Q: What are the two sequences?

A: The target, a FAS1-like dehydratase domain-containing protein from a Myxococcales bacterium, or possibly one domain of it: MAKAEEFVGREYGPFTYHVGHEKIREYASATKNSHPWHHDEAAAEAVGGLMAPPMFAVIPTFKPVIACVSDEELEIDLAKLVHGEQEFQFHRPIRAGDKLITTGCMETVREKGPMYFVKIRTTTTDGDGEAVVTGLWNLVIRI

The starting binder, a nanobody: DVQLQASGGGSVQAGGSLRLSCVASQNLRNIDFMGWYRQVPGSQRERVALIDSDVAAYAGSVEGRFTISRDNAKNSIYLQMNNLKPEDSAVYYCRAFAGGFYWGQGTQVTVSS

Here is the predicted structure of the unmutated complex.
């Protein structure tokens, strides 16, 4: 318990992700989202350019989350992940051409019986430092 | 596995400068980020500076005085430490994240008043 609490507030990163036009289209197709704003640049011009569907945010934020829980001092094994949820709050859409910079932070870590309950906050900005998306990841991992 | 070799520590008077080097055993393109940590006896390791391919981040206590940089051709990162203070005295460790964390051996920095 005391050892796990020492990881609260630790930051991991930076992790840079360059959002590609084709990656957005691939993701939208793979998730069966046919909306033209995710596929057709001409159609998307009215809304500021080709944009990613909201759950695309998993891609630029996944490695930061892995870094948070892979700290050897914490001794967490992702193969023992029992439950995972994430929520994203968008300050603006993710757009093709974005340079996204993400850090992960251990917000809480609780050891309860044979489980770790881990809450991780991811903070993503663009190359100008403007906020893009904040993620909250709730993980339950067997010890 | 990533092996990391840190060097460049030493003794210097306050106000002086040192440059630390860390050589990685893998191409830096295969490493998500690297950085420098420091540790004073009896304390936890403190994050000093981190760098990925494009961006550097610093602890507030060193911002403006320390500069992290990378050289892909030499598989190395560097920490330029200027205007050193006695409170910067510590063992400095290089760290990398590449699917997991890897530590280098420490290099001692001692700043006398």

Q: Where do they meet?

A: The site spans the target's strand and loop residues Arg10 to Thr16, nearby Lys99 and Ile101, and a largely helical stretch from Lys63 to Glu72. All three CDRs of the binder and some framework residues face it. Numbering runs sequentially along each chain, not by an antibody scheme. Structures and binding effects alike are computed from models, not measured.

Q: What does the first round, p.Asp52Asn in the binder's CDR2, do?

A: Predicted affinity is much higher, and this becomes the working design. Asp52 hydrogen-bonds to the target's Thr16 and its backbone. Asn52 keeps the side-chain bond but trades the backbone partner for Pro14, plausibly because an amide can donate a hydrogen to a carbonyl. Elsewhere, the binder's Asp54 gains a hydrogen bond to Thr16 and a salt bridge to Lys99, and its Arg95 gains a bridge to Glu72. Binder Asp32 and Arg47 lose some contact with Lys63 and Glu11, respectively.

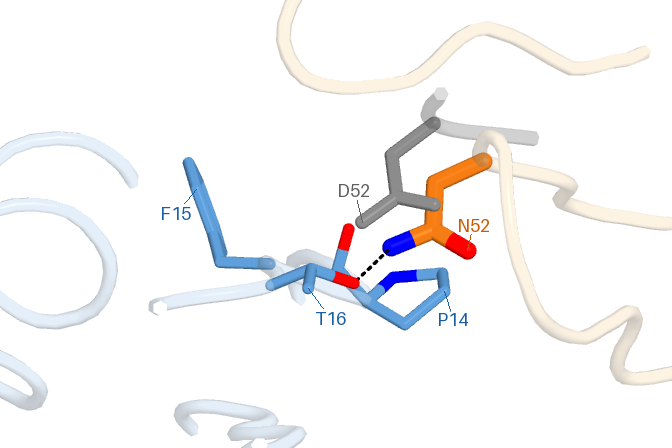
The p.Asp52Asn substitution beside Pro14, Phe15 and Thr16, with the old side chain gray, the new one orange and target residues blue. These views use one predicted model apiece and draw its polar contacts as dashes; the text counts only contacts that most of the models share.

Q: And p.Asp54Glu, in the same loop?

A: It comes out far behind in the prediction. Glutamate still pairs with the target's Lys99, but hydrogen-bonds to His18 instead of Thr16 and loses touch with Ile101. The longer side chain probably overshoots Thr16.

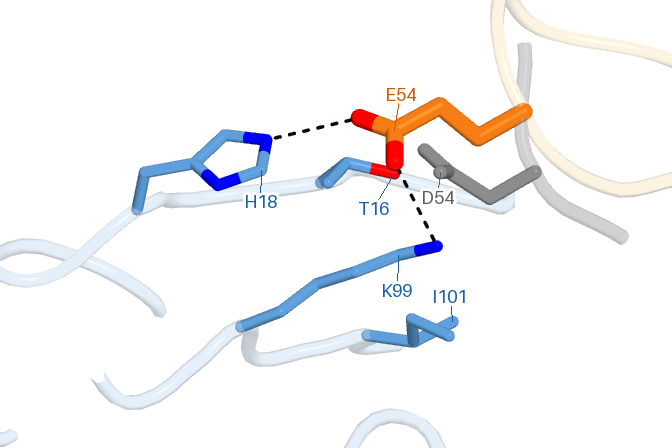
The p.Asp54Glu substitution with target Thr16, His18, Lys99 and Ile101.

Q: What about p.Asp54Ala?

A: Predicted binding is sharply reduced. Alanine only grazes the target's Thr16, Lys99 and Ile101, and its methyl group can supply neither the hydrogen bond nor the salt bridge.

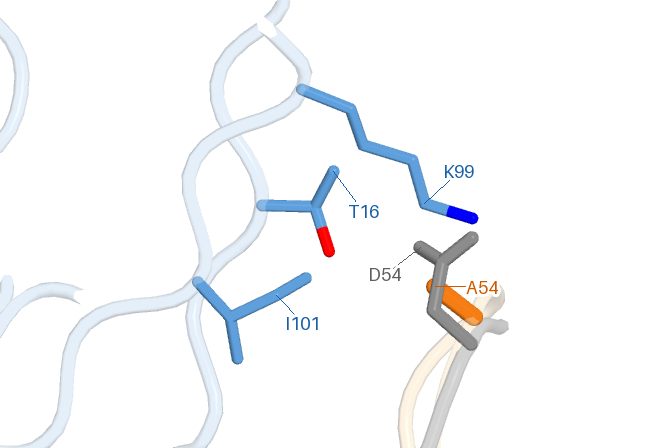
The p.Asp54Ala substitution with target Thr16, Lys99 and Ile101.

Q: How does p.Phe101Lys in CDR3 fare?

A: It is predicted to impair binding severely. The binder's Phe101 rests against the target's Tyr12, Ala67, Ser70 and Asp71, whereas the lysine variant cannot be placed reliably. A flexible, charged chain is presumably a poor stand-in for the ring, even with an acid nearby.

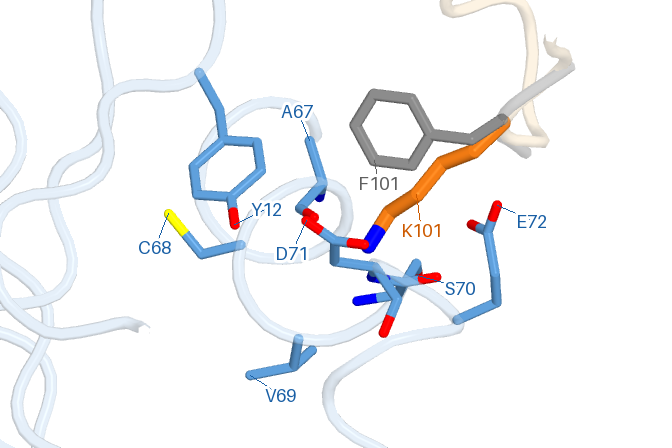
The p.Phe101Lys variant laid onto the earlier pose, near target Tyr12 and Ala67 through Glu72.

Q: What happens with p.Phe33Tyr in CDR1?

A: Predicted binding is improved, and the substitution joins Asn52 in the working design. The ring stays against the target's Tyr12, Gly13 and Phe15, gives up contact with Pro14, and adds a hydrogen bond to the Gly13 backbone. The new hydroxyl likely explains the gain.

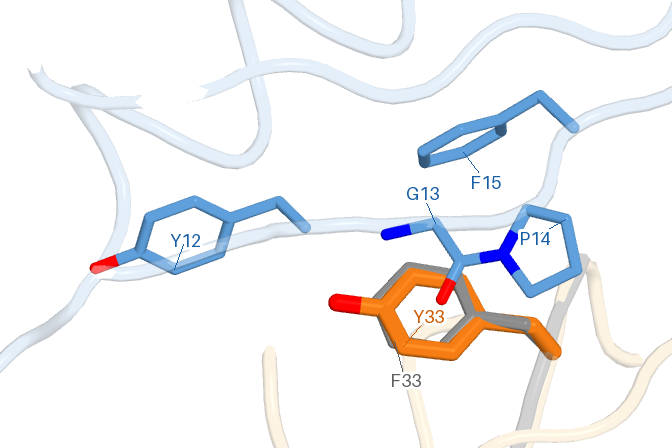
The p.Phe33Tyr substitution with target Tyr12, Gly13, Pro14 and Phe15.

Q: And p.Phe97Tyr in CDR3?

A: Predicted binding is essentially unchanged, so Phe97 stays. Either ring lies against the target's Phe15 and Ala67, and here the hydroxyl finds no steady hydrogen-bond partner.

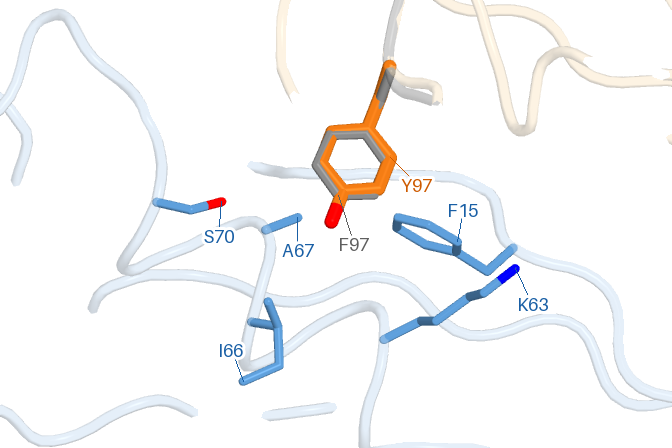
The p.Phe97Tyr substitution with target Phe15, Lys63, Ile66, Ala67 and Ser70.

Q: What does p.Tyr33Asp do?

A: Predicted affinity is far lower, and no dependable binding arrangement emerges. Aspartate removes the ring that covers the target's Tyr12, Gly13 and Phe15, and a charge probably sits badly on that largely nonpolar surface.

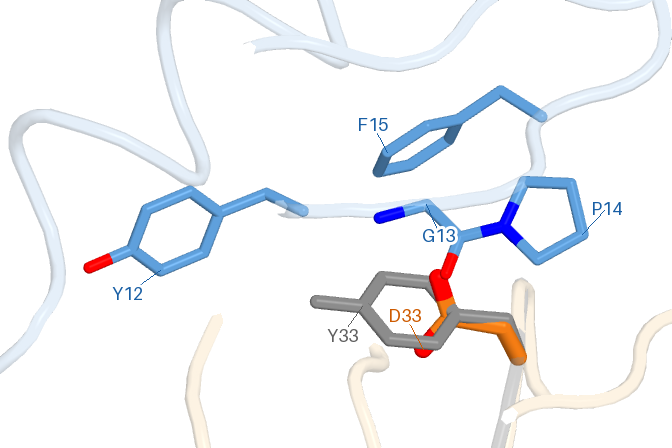
The p.Tyr33Asp variant laid onto the earlier pose, with target Tyr12 through Phe15.

Q: How does p.Asp54Glu fare now that the binder has Tyr33?

A: It comes out behind in the prediction, though by less than before. Again the salt bridge to the target's Lys99 survives while the hydrogen bond moves from Thr16 to His18. The right charge alone seems insufficient.

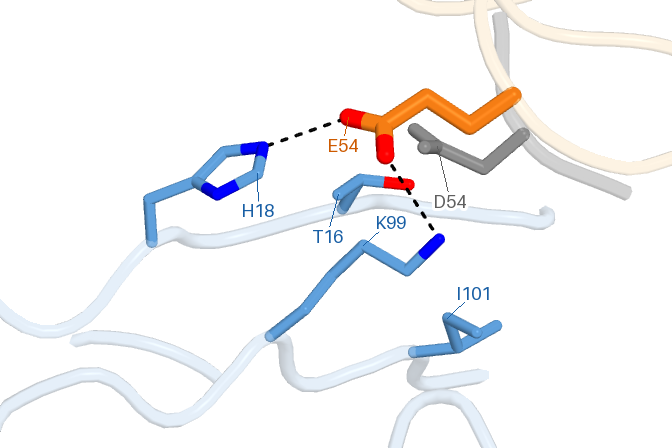
The p.Asp54Glu substitution in the Tyr33 design, with target Thr16, His18, Lys99 and Ile101.

Q: What about p.Ala57Lys in CDR2?

A: Predicted affinity is about the same, and the substitution is not kept. Ala57 has no lasting contact with the target. Lysine just brushes its Glu11 and Thr103, without forming a salt bridge.

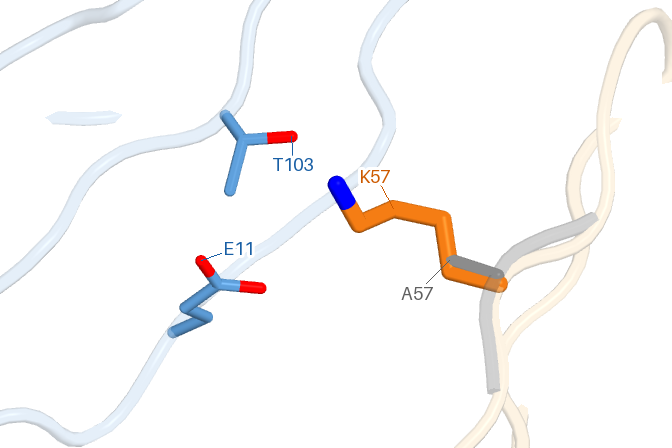
The p.Ala57Lys substitution with target Glu11 and Thr103.

Q: And p.Leu28Ile in CDR1?

A: The prediction is about level, so Leu28 remains. Neither side chain touches the target consistently, which probably explains why moving the branch point matters little.

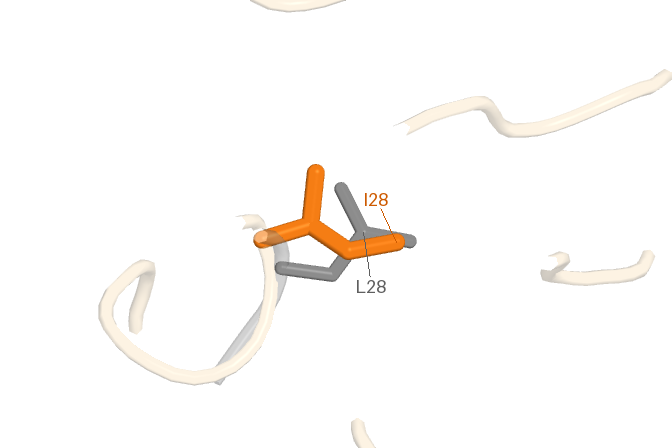
The p.Leu28Ile substitution, with no target residue close enough to draw.

Q: What comes of p.Tyr33Ile?

A: It is predicted to impair binding greatly, and the complex becomes uncertain. Isoleucine is hydrophobic, but has neither a flat ring for the target's Tyr12 and Phe15 nor a hydroxyl for Gly13. Together with the other variants, this suggests that binder position 33 needs an aromatic shape.

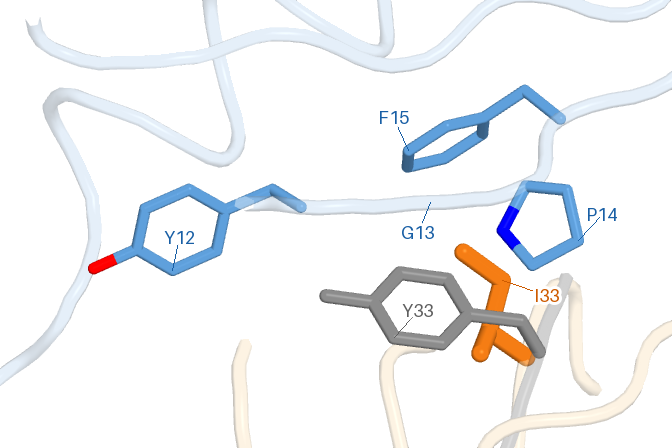
The p.Tyr33Ile substitution with target Tyr12 through Phe15.

Q: How about p.Arg95Asn in CDR3?

A: Predicted binding is greatly reduced. Arg95 forms salt bridges with the target's Asp71 and Glu72, while short, neutral asparagine makes no stable contact. The binder also shifts, and its framework Gln44 loses a hydrogen bond to the target's Glu6. The arginine therefore seems to help hold the overall orientation.

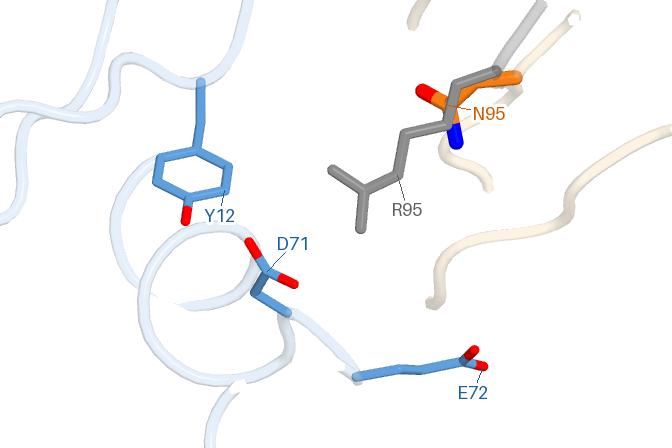
The p.Arg95Asn substitution with target Tyr12, Asp71 and Glu72.

Q: What does p.Phe97Val give?

A: A much lower predicted affinity, with no trustworthy placement of the binder. Valine is probably too short to span the target's Phe15 and Ala67, as both phenylalanine and tyrosine do.

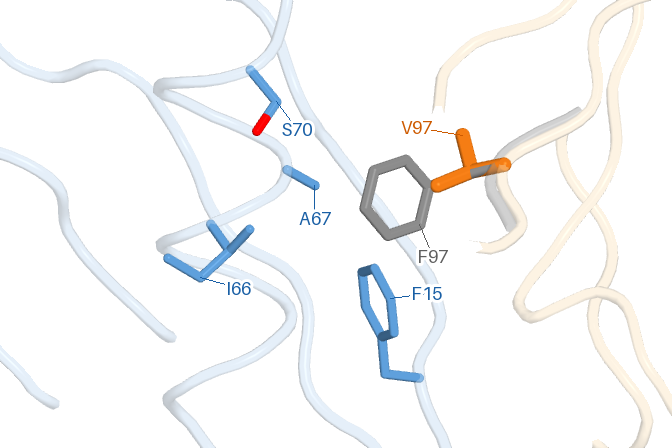
The p.Phe97Val variant laid onto the earlier pose, with target Phe15, Ile66, Ala67 and Ser70.

Q: And p.Asp54Met?

A: This falls well behind in the prediction, and its position on the target is unresolved. Methionine is longer and uncharged, so it likely cannot replace aspartate's polar links to the target's Thr16 and Lys99.

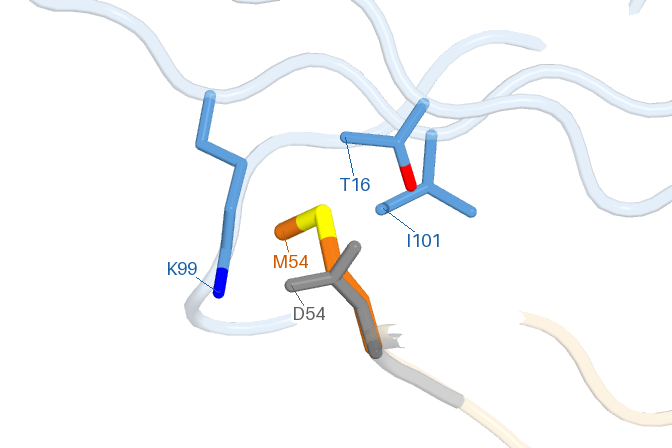
The p.Asp54Met variant laid onto the earlier pose, with target Thr16, Lys99 and Ile101.

Q: What about p.Asp54Tyr?

A: Predicted binding is heavily reduced, again without a reliable arrangement. Tyrosine can hydrogen-bond, but it lacks a charge for the target's Lys99, and its hydroxyl probably reaches too far for Thr16.

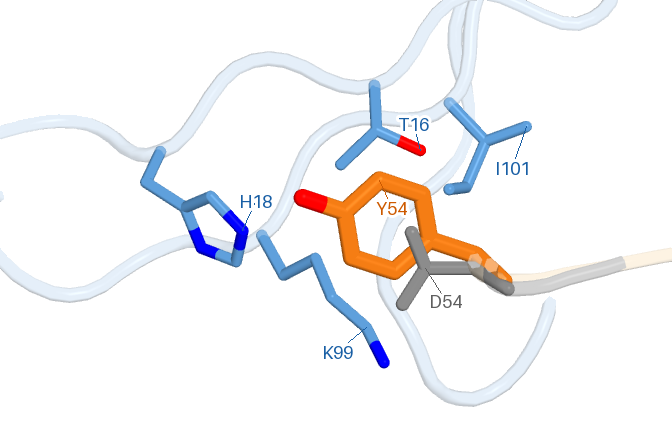
The p.Asp54Tyr variant laid onto the earlier pose, with target Thr16, His18, Lys99 and Ile101.

Q: How does p.Asp32Tyr in CDR1 turn out?

A: Predicted affinity is far lower. Asp32 touches the target's Phe15 and forms a salt bridge with Lys63, whereas the tyrosine variant yields no convincing complex. Lost charge, added bulk or both could be responsible.

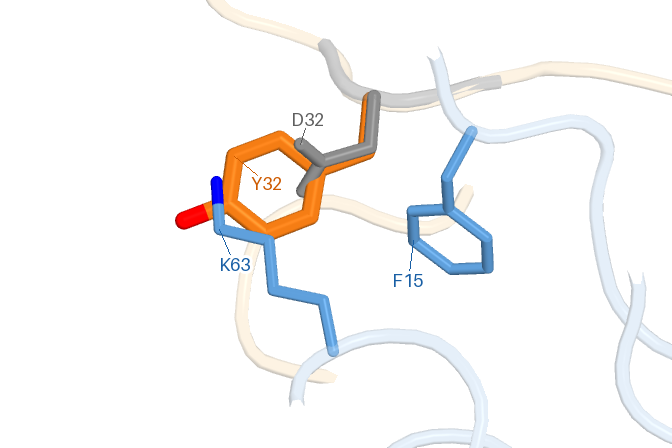
The p.Asp32Tyr variant laid onto the earlier pose, with target Phe15 and Lys63.

Q: Which design is best overall?

A: The one carrying p.Phe33Tyr + p.Asp52Asn. It comes out far ahead of the start in the prediction, and its interface is modelled with confidence.

Its sequence is: DVQLQASGGGSVQAGGSLRLSCVASQNLRNIDYMGWYRQVPGSQRERVALINSDVAAYAGSVEGRFTISRDNAKNSIYLQMNNLKPEDSAVYYCRAFAGGFYWGQGTQVTVSS

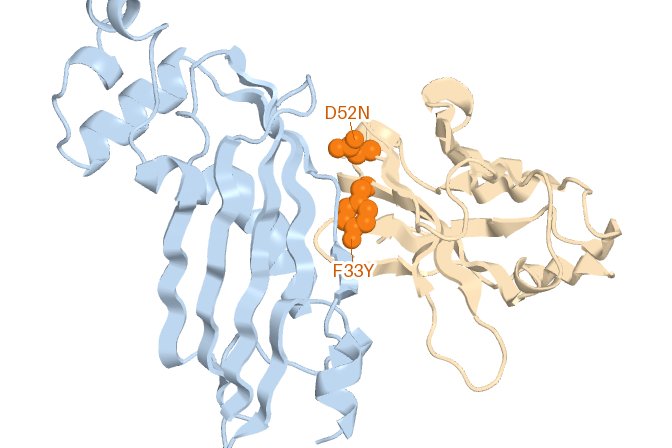
The whole final complex, with the target pale blue, the binder pale orange and the side chains that differ from the start as orange spheres.

Q: What does this target want from a binder?

A: The predictions favor aromatic rings at binder positions 33, 97 and 101, covering the target's Tyr12, Gly13, Phe15 and Ala67. Tyrosine is preferred at 33, where it bonds to the backbone, while phenylalanine and tyrosine serve about equally at 97. At 52 they favor a neutral amide that can bond to Pro14 and Thr16.

Around these, they favor complementary charges of suitable reach: binder Asp32 for the target's Lys63, Asp54 for Lys99 and Thr16, and Arg95 for Asp71 and Glu72. The substitutions tried at 28 and 57 make little difference. What the predictions advise against is replacing the rings with aliphatic or charged side chains, removing those paired charges, or lengthening Asp54, even to glutamate.